Side-chain substitutions in a minibinder against a DUF1830 protein

The starting design was a helical minibinder of 76 residues. It rested its first and third helices against a surface, made largely of strands, on a DUF1830 domain-containing protein from Cyanophyceae. All structures and outcomes here came from computed predictions of the interface, and no affinity was measured.

Target sequence: MEISVLPLVANHATTGLCYYQNATSQVQLLRIRQTLEKVIFPGDRILFHAAPEDTLDIYSSTPTGFMQIDRIACSQLQVIES

Starting binder sequence: QNWRRDLAGLLRYLARRLASMAPPELRGEVLRELRRAYERAMAELNAGPSLDEARRIFERFQEASERIRARIRRAQ

The predicted pose of the binder on its target:
């Protein structure tokens, strides 16, 4: 299991800690607001800070090419208190 | 669909993006270096690595790419 912490620039008052796991068998490219790109392998997890209105864009290979396969609002990825 | 095919596509995608950043006077040399790095990574990938080995193959490709990116920045 690998956990990466991205150096995403967080705005103080509106950002929160977010978590994503690549639960697929595919290698994925993640993009957060055009500011960060991260490749994650199957099963890998990533922690990052983002505003709830930010989106995590997910790219991977499809039969028609390498393209965006998902978009997740970061509000859906927030870790609720520790 | 397995992660090897995905990784091959991703390597090609990332190489194309970096090549597009090279100024025209560096483009030939940058493309040759990127092709070398890509072919090395593909040869290692085709040898049937484990997932952990594939991560290291990708990391070496990224290191080569960063060296090329640094050359492009210095030429600017």
């Amino acid at each position: 299991m690998e956990i990466s912490v991205l150096p995403l620039v967080a705005n103080h008052a509106t950002t929160g800690l977010c978590y994503y796991q690549n639960a697929t068998s595919q290698v994925q490219l993640l993009r957060i607001r055009q500011t960060l790109e991260k490749v994650i392998f199957p099963g890998d997890r990533i922690l990052f800070h983002a505003a709830p209105e930010d989106t995590l864009d997910i790219y991977s290979s499809t039969p028609t090419g390498f393209m965006q396969i998902d978009r997740i609002a970061c509000s859906q990825l927030q870790v609720i208190e520790s | 669909q397995n992660w090897r095919r995905d990784l091959a596509g991703l390597l090609r995608y990332l190489a194309r993006r970096l090549a597009s950043m090279a100024p025209p006077e560096l483009r030939g040399e940058v493309l040759r270096e990127l092709r070398r790095a890509y072919e090395r990574a593909m040869a290692e990938l085709n040898a049937g690595p484990s997932l952990d080995e594939a991560r290291r193959i990708f990391e070496r490709f990224q290191e080569a790419s960063e060296r090329i990116r640094a050359r492009i920045r210095r030429a600017q």

On binder helix 1, W3 lay against target P42, L7 against target F41, and L10 against target V39 and F66. Binder D6 hydrogen-bonded to target Q26 and V27, Y13 reached target R31 and F66, and R17 paired with target E37. From helix 3, binder L51, R55 and F58 gathered around target F41, with R55 also bridging to target D44. Each step altered the incumbent, the best design so far, and was compared with it.

Step 1 was R17->K. The arginine formed a salt bridge with target E37 while sitting near the like charge of target R31. The substitution was predicted to be neutral and was not kept. Lysine preserved the bridge without the close approach to R31, so either positive side chain seemed to serve.

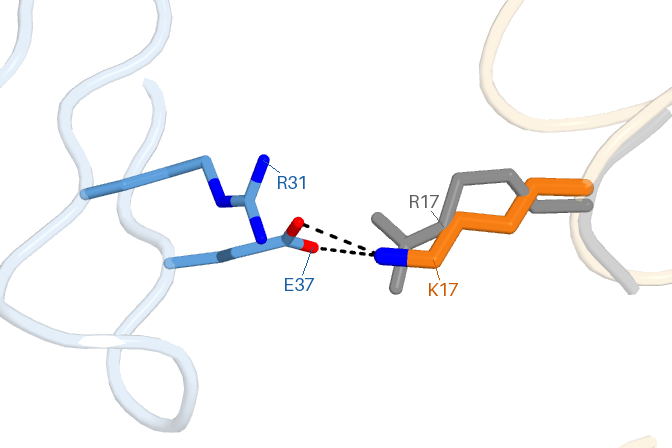
R17->K beside target R31 and E37, with the old side chain in gray, the new one in orange and target residues in blue. Dashes in these pictures mark polar contacts in a single prediction; the text goes by what most predictions agree on, which may be fewer bonds.

Step 2, R55->Y, replaced an arginine that lay against target F41 and paired with target D44. The variant was a poorer predicted binder, and it could not be placed reliably on the target. Tyrosine offers a ring to F41 but no charge to D44, which may explain the loss.

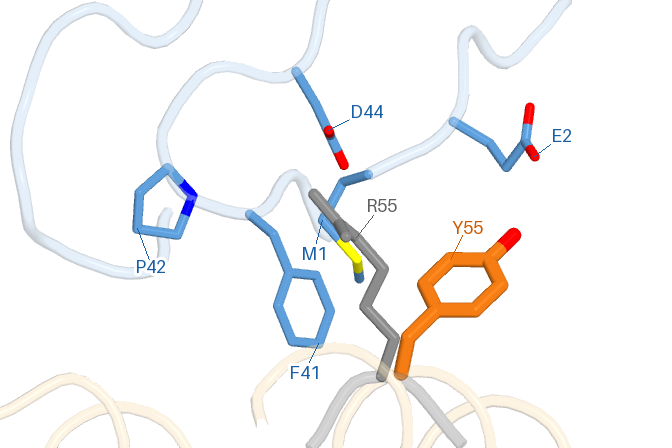
R55->Y with target E2, F41, P42 and D44.

Step 3 combined Y13->W + F58->Q. The tyrosine hydrogen-bonded to target R31 and touched target F66, while the phenylalanine covered target V39 and F41. The computed result was essentially unchanged, and the starting design stayed. W13 lay on target L29 and F66 without the hydrogen bond, Q58 still met V39 and F41, and binder R69 gained a salt bridge to target E37. Gains and losses may have cancelled.

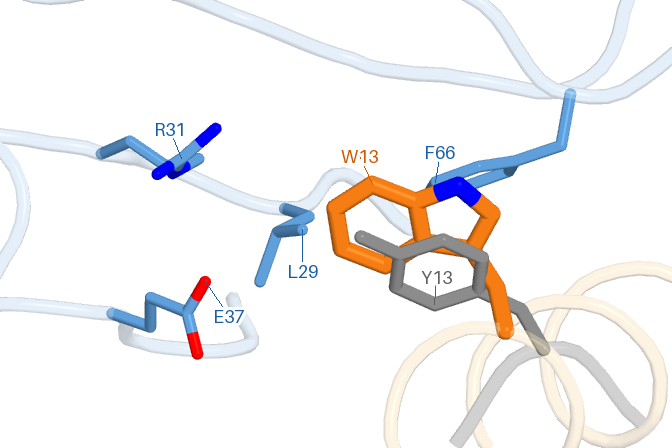
Y13->W with target L29, R31, E37 and F66.

Step 4 was N2->D + D6->Q. The asparagine, in the binder's opening loop, only grazed target S25. The aspartate contacted target Q26 and V27, with hydrogen bonds to Q26 and the V27 backbone. The predicted effect was strongly positive, and this variant became the incumbent. Q6 kept those bonds and added others to target S60 and S61, while D2 remained peripheral. Binder L10, L14 and A54 also settled against target V27, L29 and F41, respectively. Glutamine reaches farther than aspartate and can donate as well as accept hydrogen bonds, making it the likelier contributor, although neither substitution was tested alone.

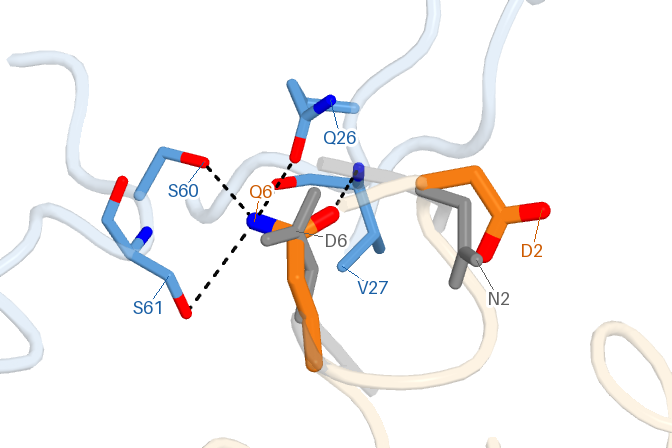
N2->D + D6->Q with target Q26, V27, S60 and S61.

In step 5, R17->Q + R55->K changed the arginines paired with target E37 and D44, respectively. The combination was computed to be unfavorable. K55 retained D44 and F41 on the target and added a salt bridge to target E2. Q17 hydrogen-bonded to target R31 but could form no salt bridge with E37, a plausible cost that could not be separated from the effect of the lysine.

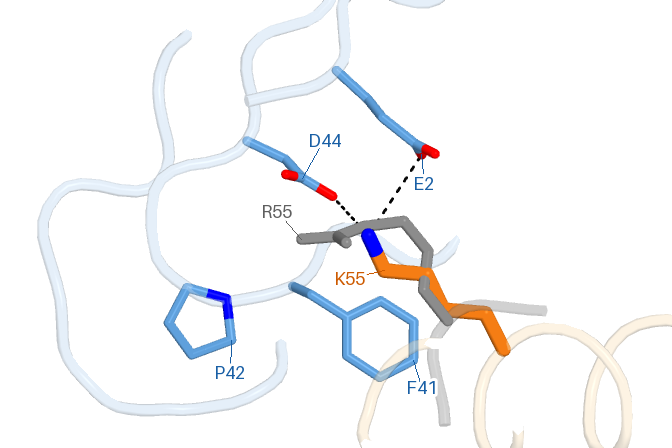
R55->K with target E2, F41, P42 and D44.

Step 6 made the single substitution R55->M, again at the arginine touching target F41 and D44. This was a much poorer predicted binder, with no dependable docked arrangement. Methionine keeps a long, flexible chain but lacks the charge, so the result, like that for tyrosine, suggested that pairing with D44 mattered.

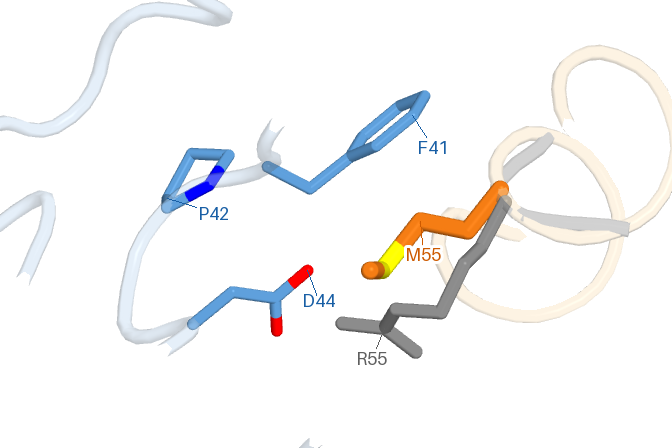
R55->M, overlaid on the incumbent's pose, with target F41, P42 and D44.

Step 7 tried Y13->F + E59->Q. In this incumbent the tyrosine rested on target L29 and F66, and the glutamate, on helix 3, had no lasting target contact. The pair was predicted to be neutral and was set aside. F13 made the same contacts, Q59 stayed out of the interface, and binder R55 picked up target E2. The ring at position 13 appeared to matter more than its hydroxyl.

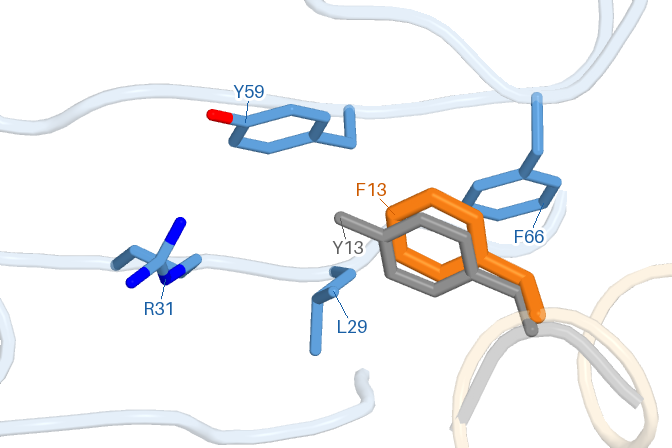
Y13->F with target L29, R31, Y59 and F66.

Step 8, L14->Y + L51->M, exchanged leucines that touched target L29 and F41, respectively. The predicted effect was negative. Y14 lay against target E37 and V39 instead of L29, and binder Y13 lost L29 too. M51 kept F41 and added target P42, which binder W3 left. The larger ring may have disturbed packing around L29, though the methionine could share responsibility.

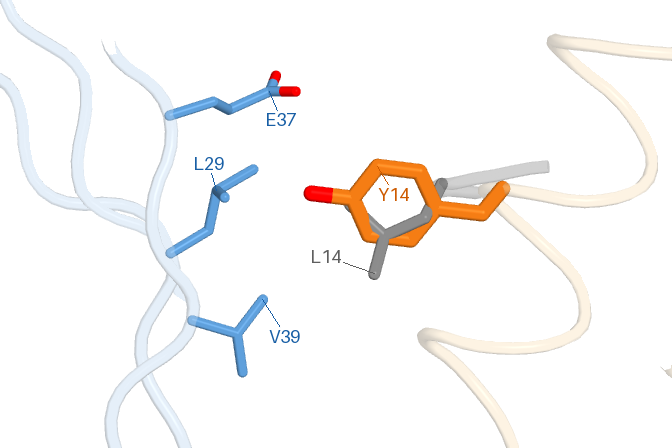
L14->Y with target L29, E37 and V39.

Step 9 was L10->I + N46->A. The leucine sat among target V27, V39 and F66, whereas the asparagine, on helix 2, made no steady contact with the target. Predicted binding hardly moved, so the incumbent stood. I10 traded V39 for target Q28, A46 remained uninvolved, and binder Q6 lost its bond to target S60. This nonpolar patch seemed to accept either leucine isomer.

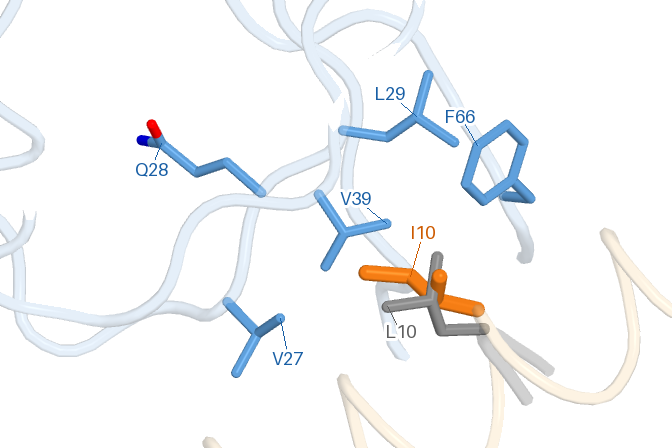
L10->I with target V27, Q28, L29, V39 and F66.

Step 10 introduced L10->E + L51->I, at the same leucine among target V27, V39 and F66 and at the one on target F41. These were computed to be strongly unfavorable, and no trustworthy pose emerged. Burying a carboxylate among nonpolar side chains costs it its water without supplying a partner. That made E10 the likelier cause, although I51 was not examined separately.

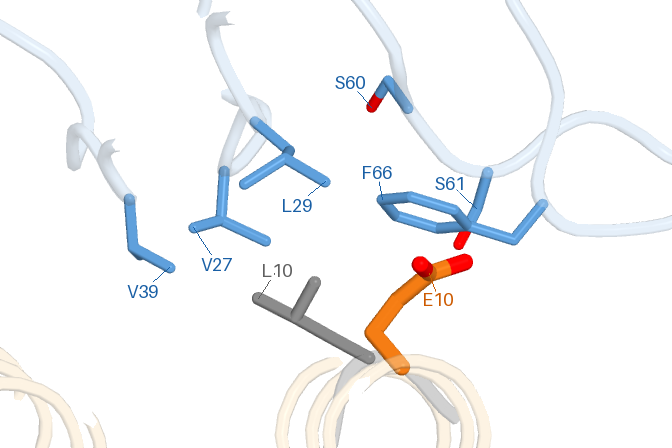
L10->E, overlaid on the incumbent's pose, with target V27, L29, V39, S60, S61 and F66.

Step 11 paired Q6->R + Y13->I. The glutamine hydrogen-bonded to target Q26, V27, S60 and S61, and the tyrosine covered target L29 and F66. Together they were predicted to be deleterious. R6 lay along target S61 and T62, bonding to the T62 backbone and abandoning the earlier network, while I13 made no sustained contact. Arginine was perhaps too long for its site and isoleucine too short, and either could account for the decline.

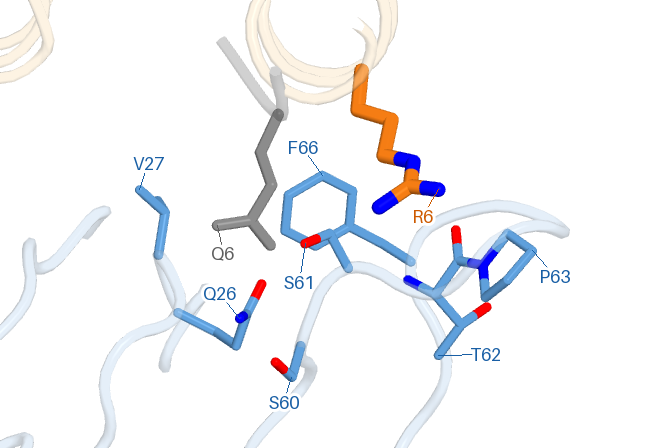
Q6->R with target Q26, V27, S60, S61, T62 and P63.

Step 12 was F58->L, at the ring covering target V39 and F41. The predicted effect was strongly negative. Leucine still touched both, but elsewhere binder W3, Q6 and L10 lost contact with target P42, S60 and V27, respectively. A branched side chain may have seated the binder differently. The contacts did not fully explain the size of the drop, and since glutamine had been tolerated alongside W13, a ring could not be called essential.

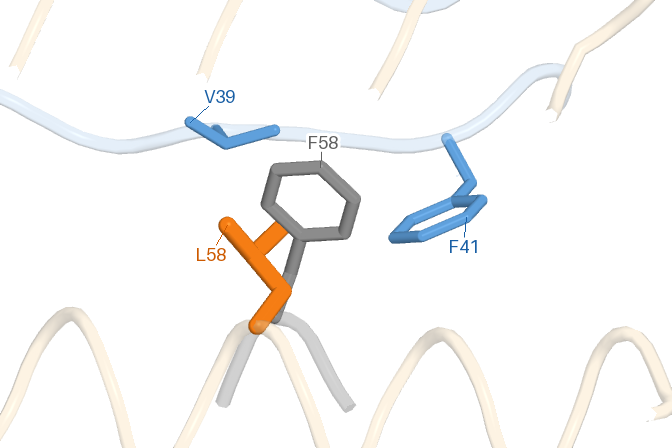
F58->L with target V39 and F41.

In step 13, R17->M replaced the arginine lying between target E37 and R31. The variant was a far poorer predicted binder, and its placement was uncertain. Methionine removes any repulsion from R31 but also the attraction to E37. Taken with the lysine and glutamine results, this suggested that positive charge was worth keeping here despite the neighboring arginine.

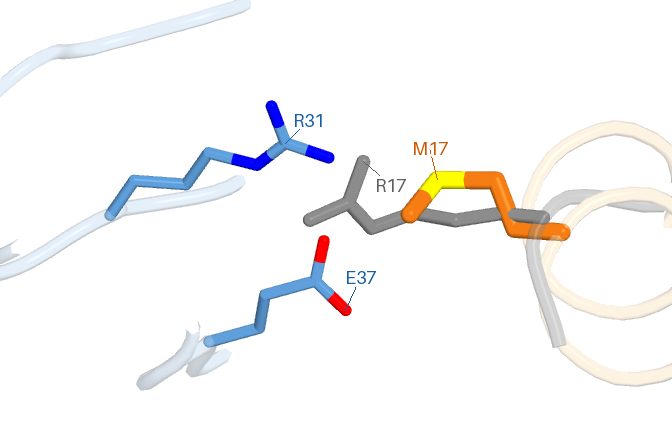
R17->M with target R31 and E37.

Step 14 combined L10->I + F58->Y. The leucine contacted target V27, V39 and F66, and the phenylalanine target V39 and F41. The pair was predicted to be beneficial and entered the incumbent. I10 spanned target V27, Q28, L29 and F66, Y58 kept the old ring's partners, and binder Y13 hydrogen-bonded to target R31. The neutral result with I10 in step 9 hinted that the tyrosine helped, but the two substitutions may have depended on each other.

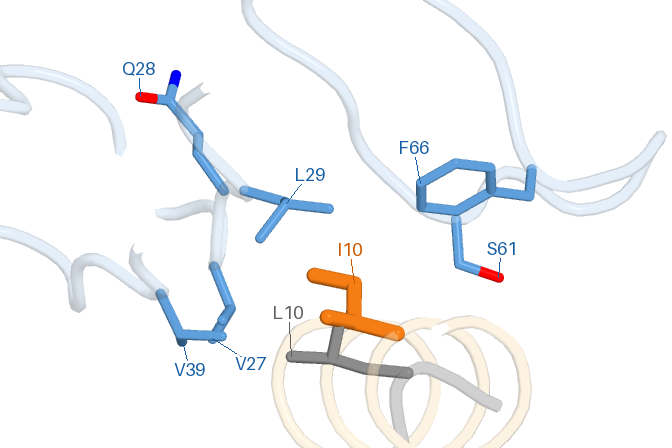
L10->I with target V27, Q28, L29, V39, S61 and F66.

Step 15 was L14->F + Y58->F. The leucine now touched target L29 and E37, and the tyrosine target V39 and F41. This proved unfavorable in the computation. F14 met L29 and V39, F58 kept the tyrosine's partners, and binder I10 lost target Q28 and L29. As in step 8, a ring at position 14 may have crowded its neighbors, though removing the hydroxyl at 58 could also have hurt.

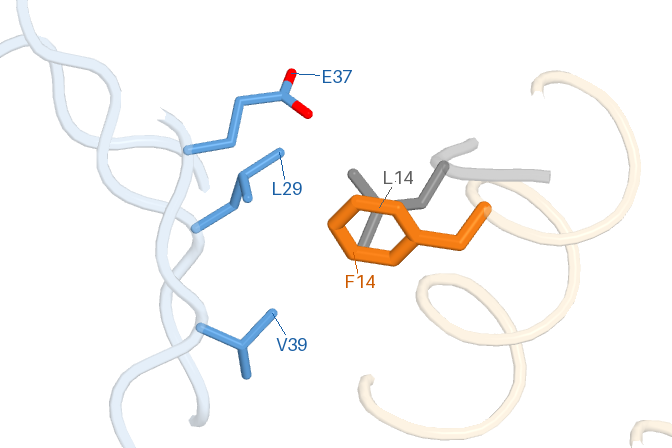
L14->F with target L29, E37 and V39.

Step 16, R55->P + Y58->F, changed the arginine on target F41 and D44 and the tyrosine on target V39 and F41. The result was a poorer predicted binder. P55 touched F41 but had no bridge to D44, and F58 retained only V39. Proline also lacks the backbone hydrogen that a helix uses for bonding, so local distortion may have added to these losses.

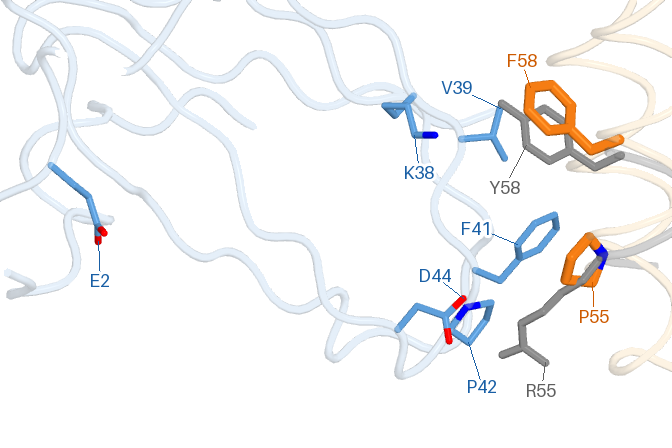
R55->P + Y58->F with target E2, K38, V39, F41, P42 and D44.

Step 17 made I10->V + L51->G. The isoleucine lay across target V27, Q28, L29 and F66, and the leucine against target F41 and P42. The predicted effect was negative. The binder shifted on the target, V10 held only F66, G51 scarcely reached F41, and binder L7 lost target V27 and F41. Shrinking both side chains probably left too little nonpolar surface to hold the helices in place.

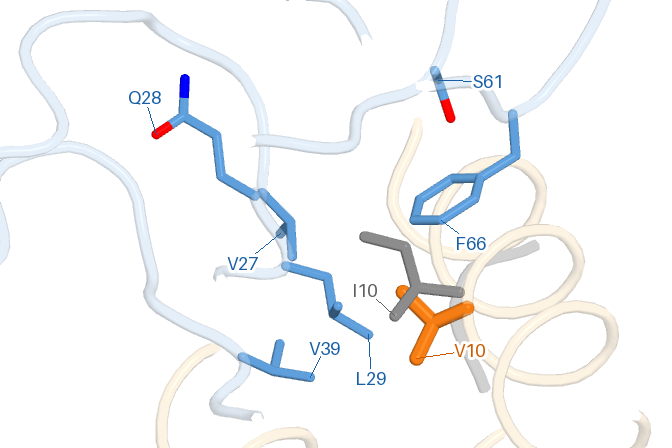
I10->V with target V27, Q28, L29, V39, S61 and F66.

Step 18 was R5->E on helix 1, where the arginine hydrogen-bonded to the backbone of target S61 and leaned on target P63. The charge reversal gave a better predicted binder and was kept. E5 had no persistent target contact, so the contacts did not explain the gain. One possibility is that glutamate suited the start of the helix, where negative charge is generally stabilizing.

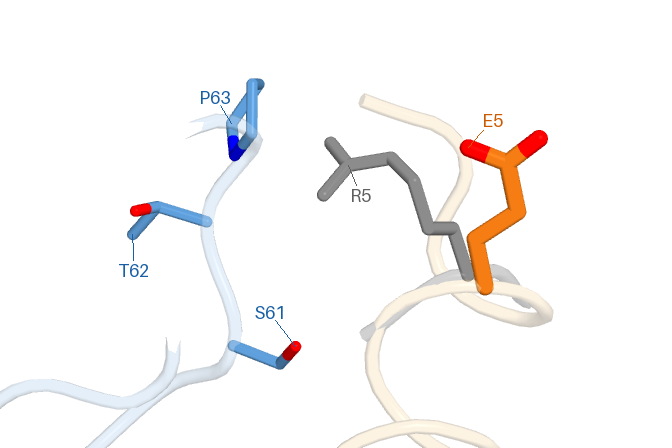
R5->E with target S61, T62 and P63.

Step 19 joined N46->A + A54->G. The asparagine had no steady target partner, and the alanine, on helix 3, only brushed target F41. The pair was computed to be favorable and was carried forward. A46 and G54 remained just as uninvolved, but binder W3 gained F41, and Q6 packed against target V27 as L7 left it. Alanine's helix preference or the room freed by glycine may have helped, though neither was isolated.

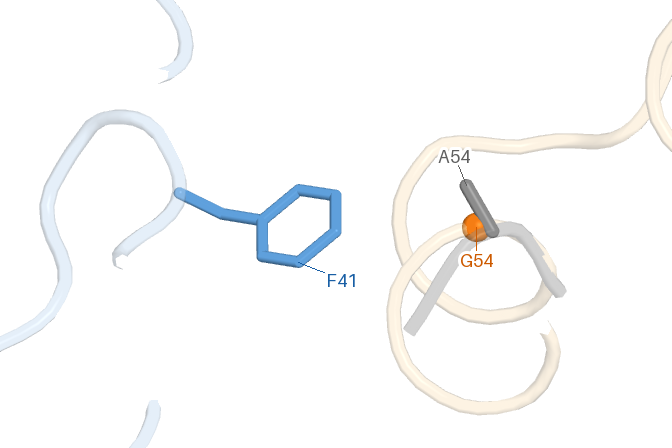
A54->G with target F41.

That variant was the best overall, a far better predicted binder than the start, with a confidently modelled interface. It carried N2->D + R5->E + D6->Q + L10->I + N46->A + A54->G + F58->Y. In its model, the binder's Y58 also hydrogen-bonded to the backbone of target V39.

Final binder sequence: QDWREQLAGILRYLARRLASMAPPELRGEVLRELRRAYERAMAELAAGPSLDEGRRIYERFQEASERIRARIRRAQ

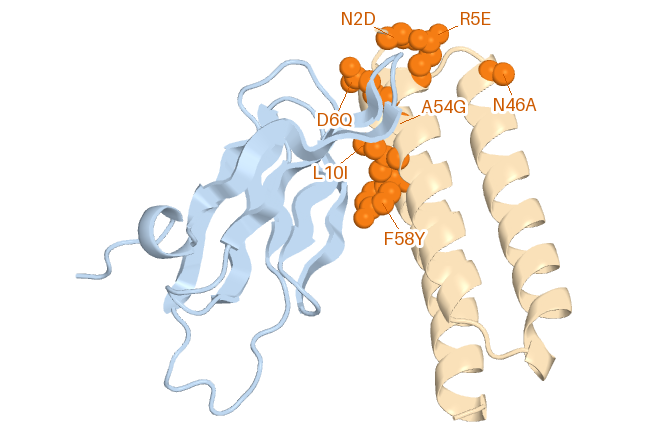
The final complex, with the target in pale blue, the binder in pale orange and side chains that differ from the start as orange spheres.

The predictions favored a binder that covered two nonpolar patches on this target. Around target V27, L29 and F66, they favored isoleucine or leucine at binder position 10, an aromatic ring at 13 and leucine at 14. Around target V39 and F41, binder W3, L7, L51 and Y58 supplied the packing. At the edges, they favored glutamine at 6 beside target Q26 and V27, a positive side chain at 17 for target E37, and arginine at 55 for target D44. Glutamate was preferred to arginine at 5, although it made no steady contact.

The clearest things to avoid, by these predictions, were uncharged replacements at binder positions 17 and 55 and leucine at 58. Paired substitutions also argued, less directly, against charge at 10, shrinking 10 and 51, rings at 14, and arginine at 6 or isoleucine at 13.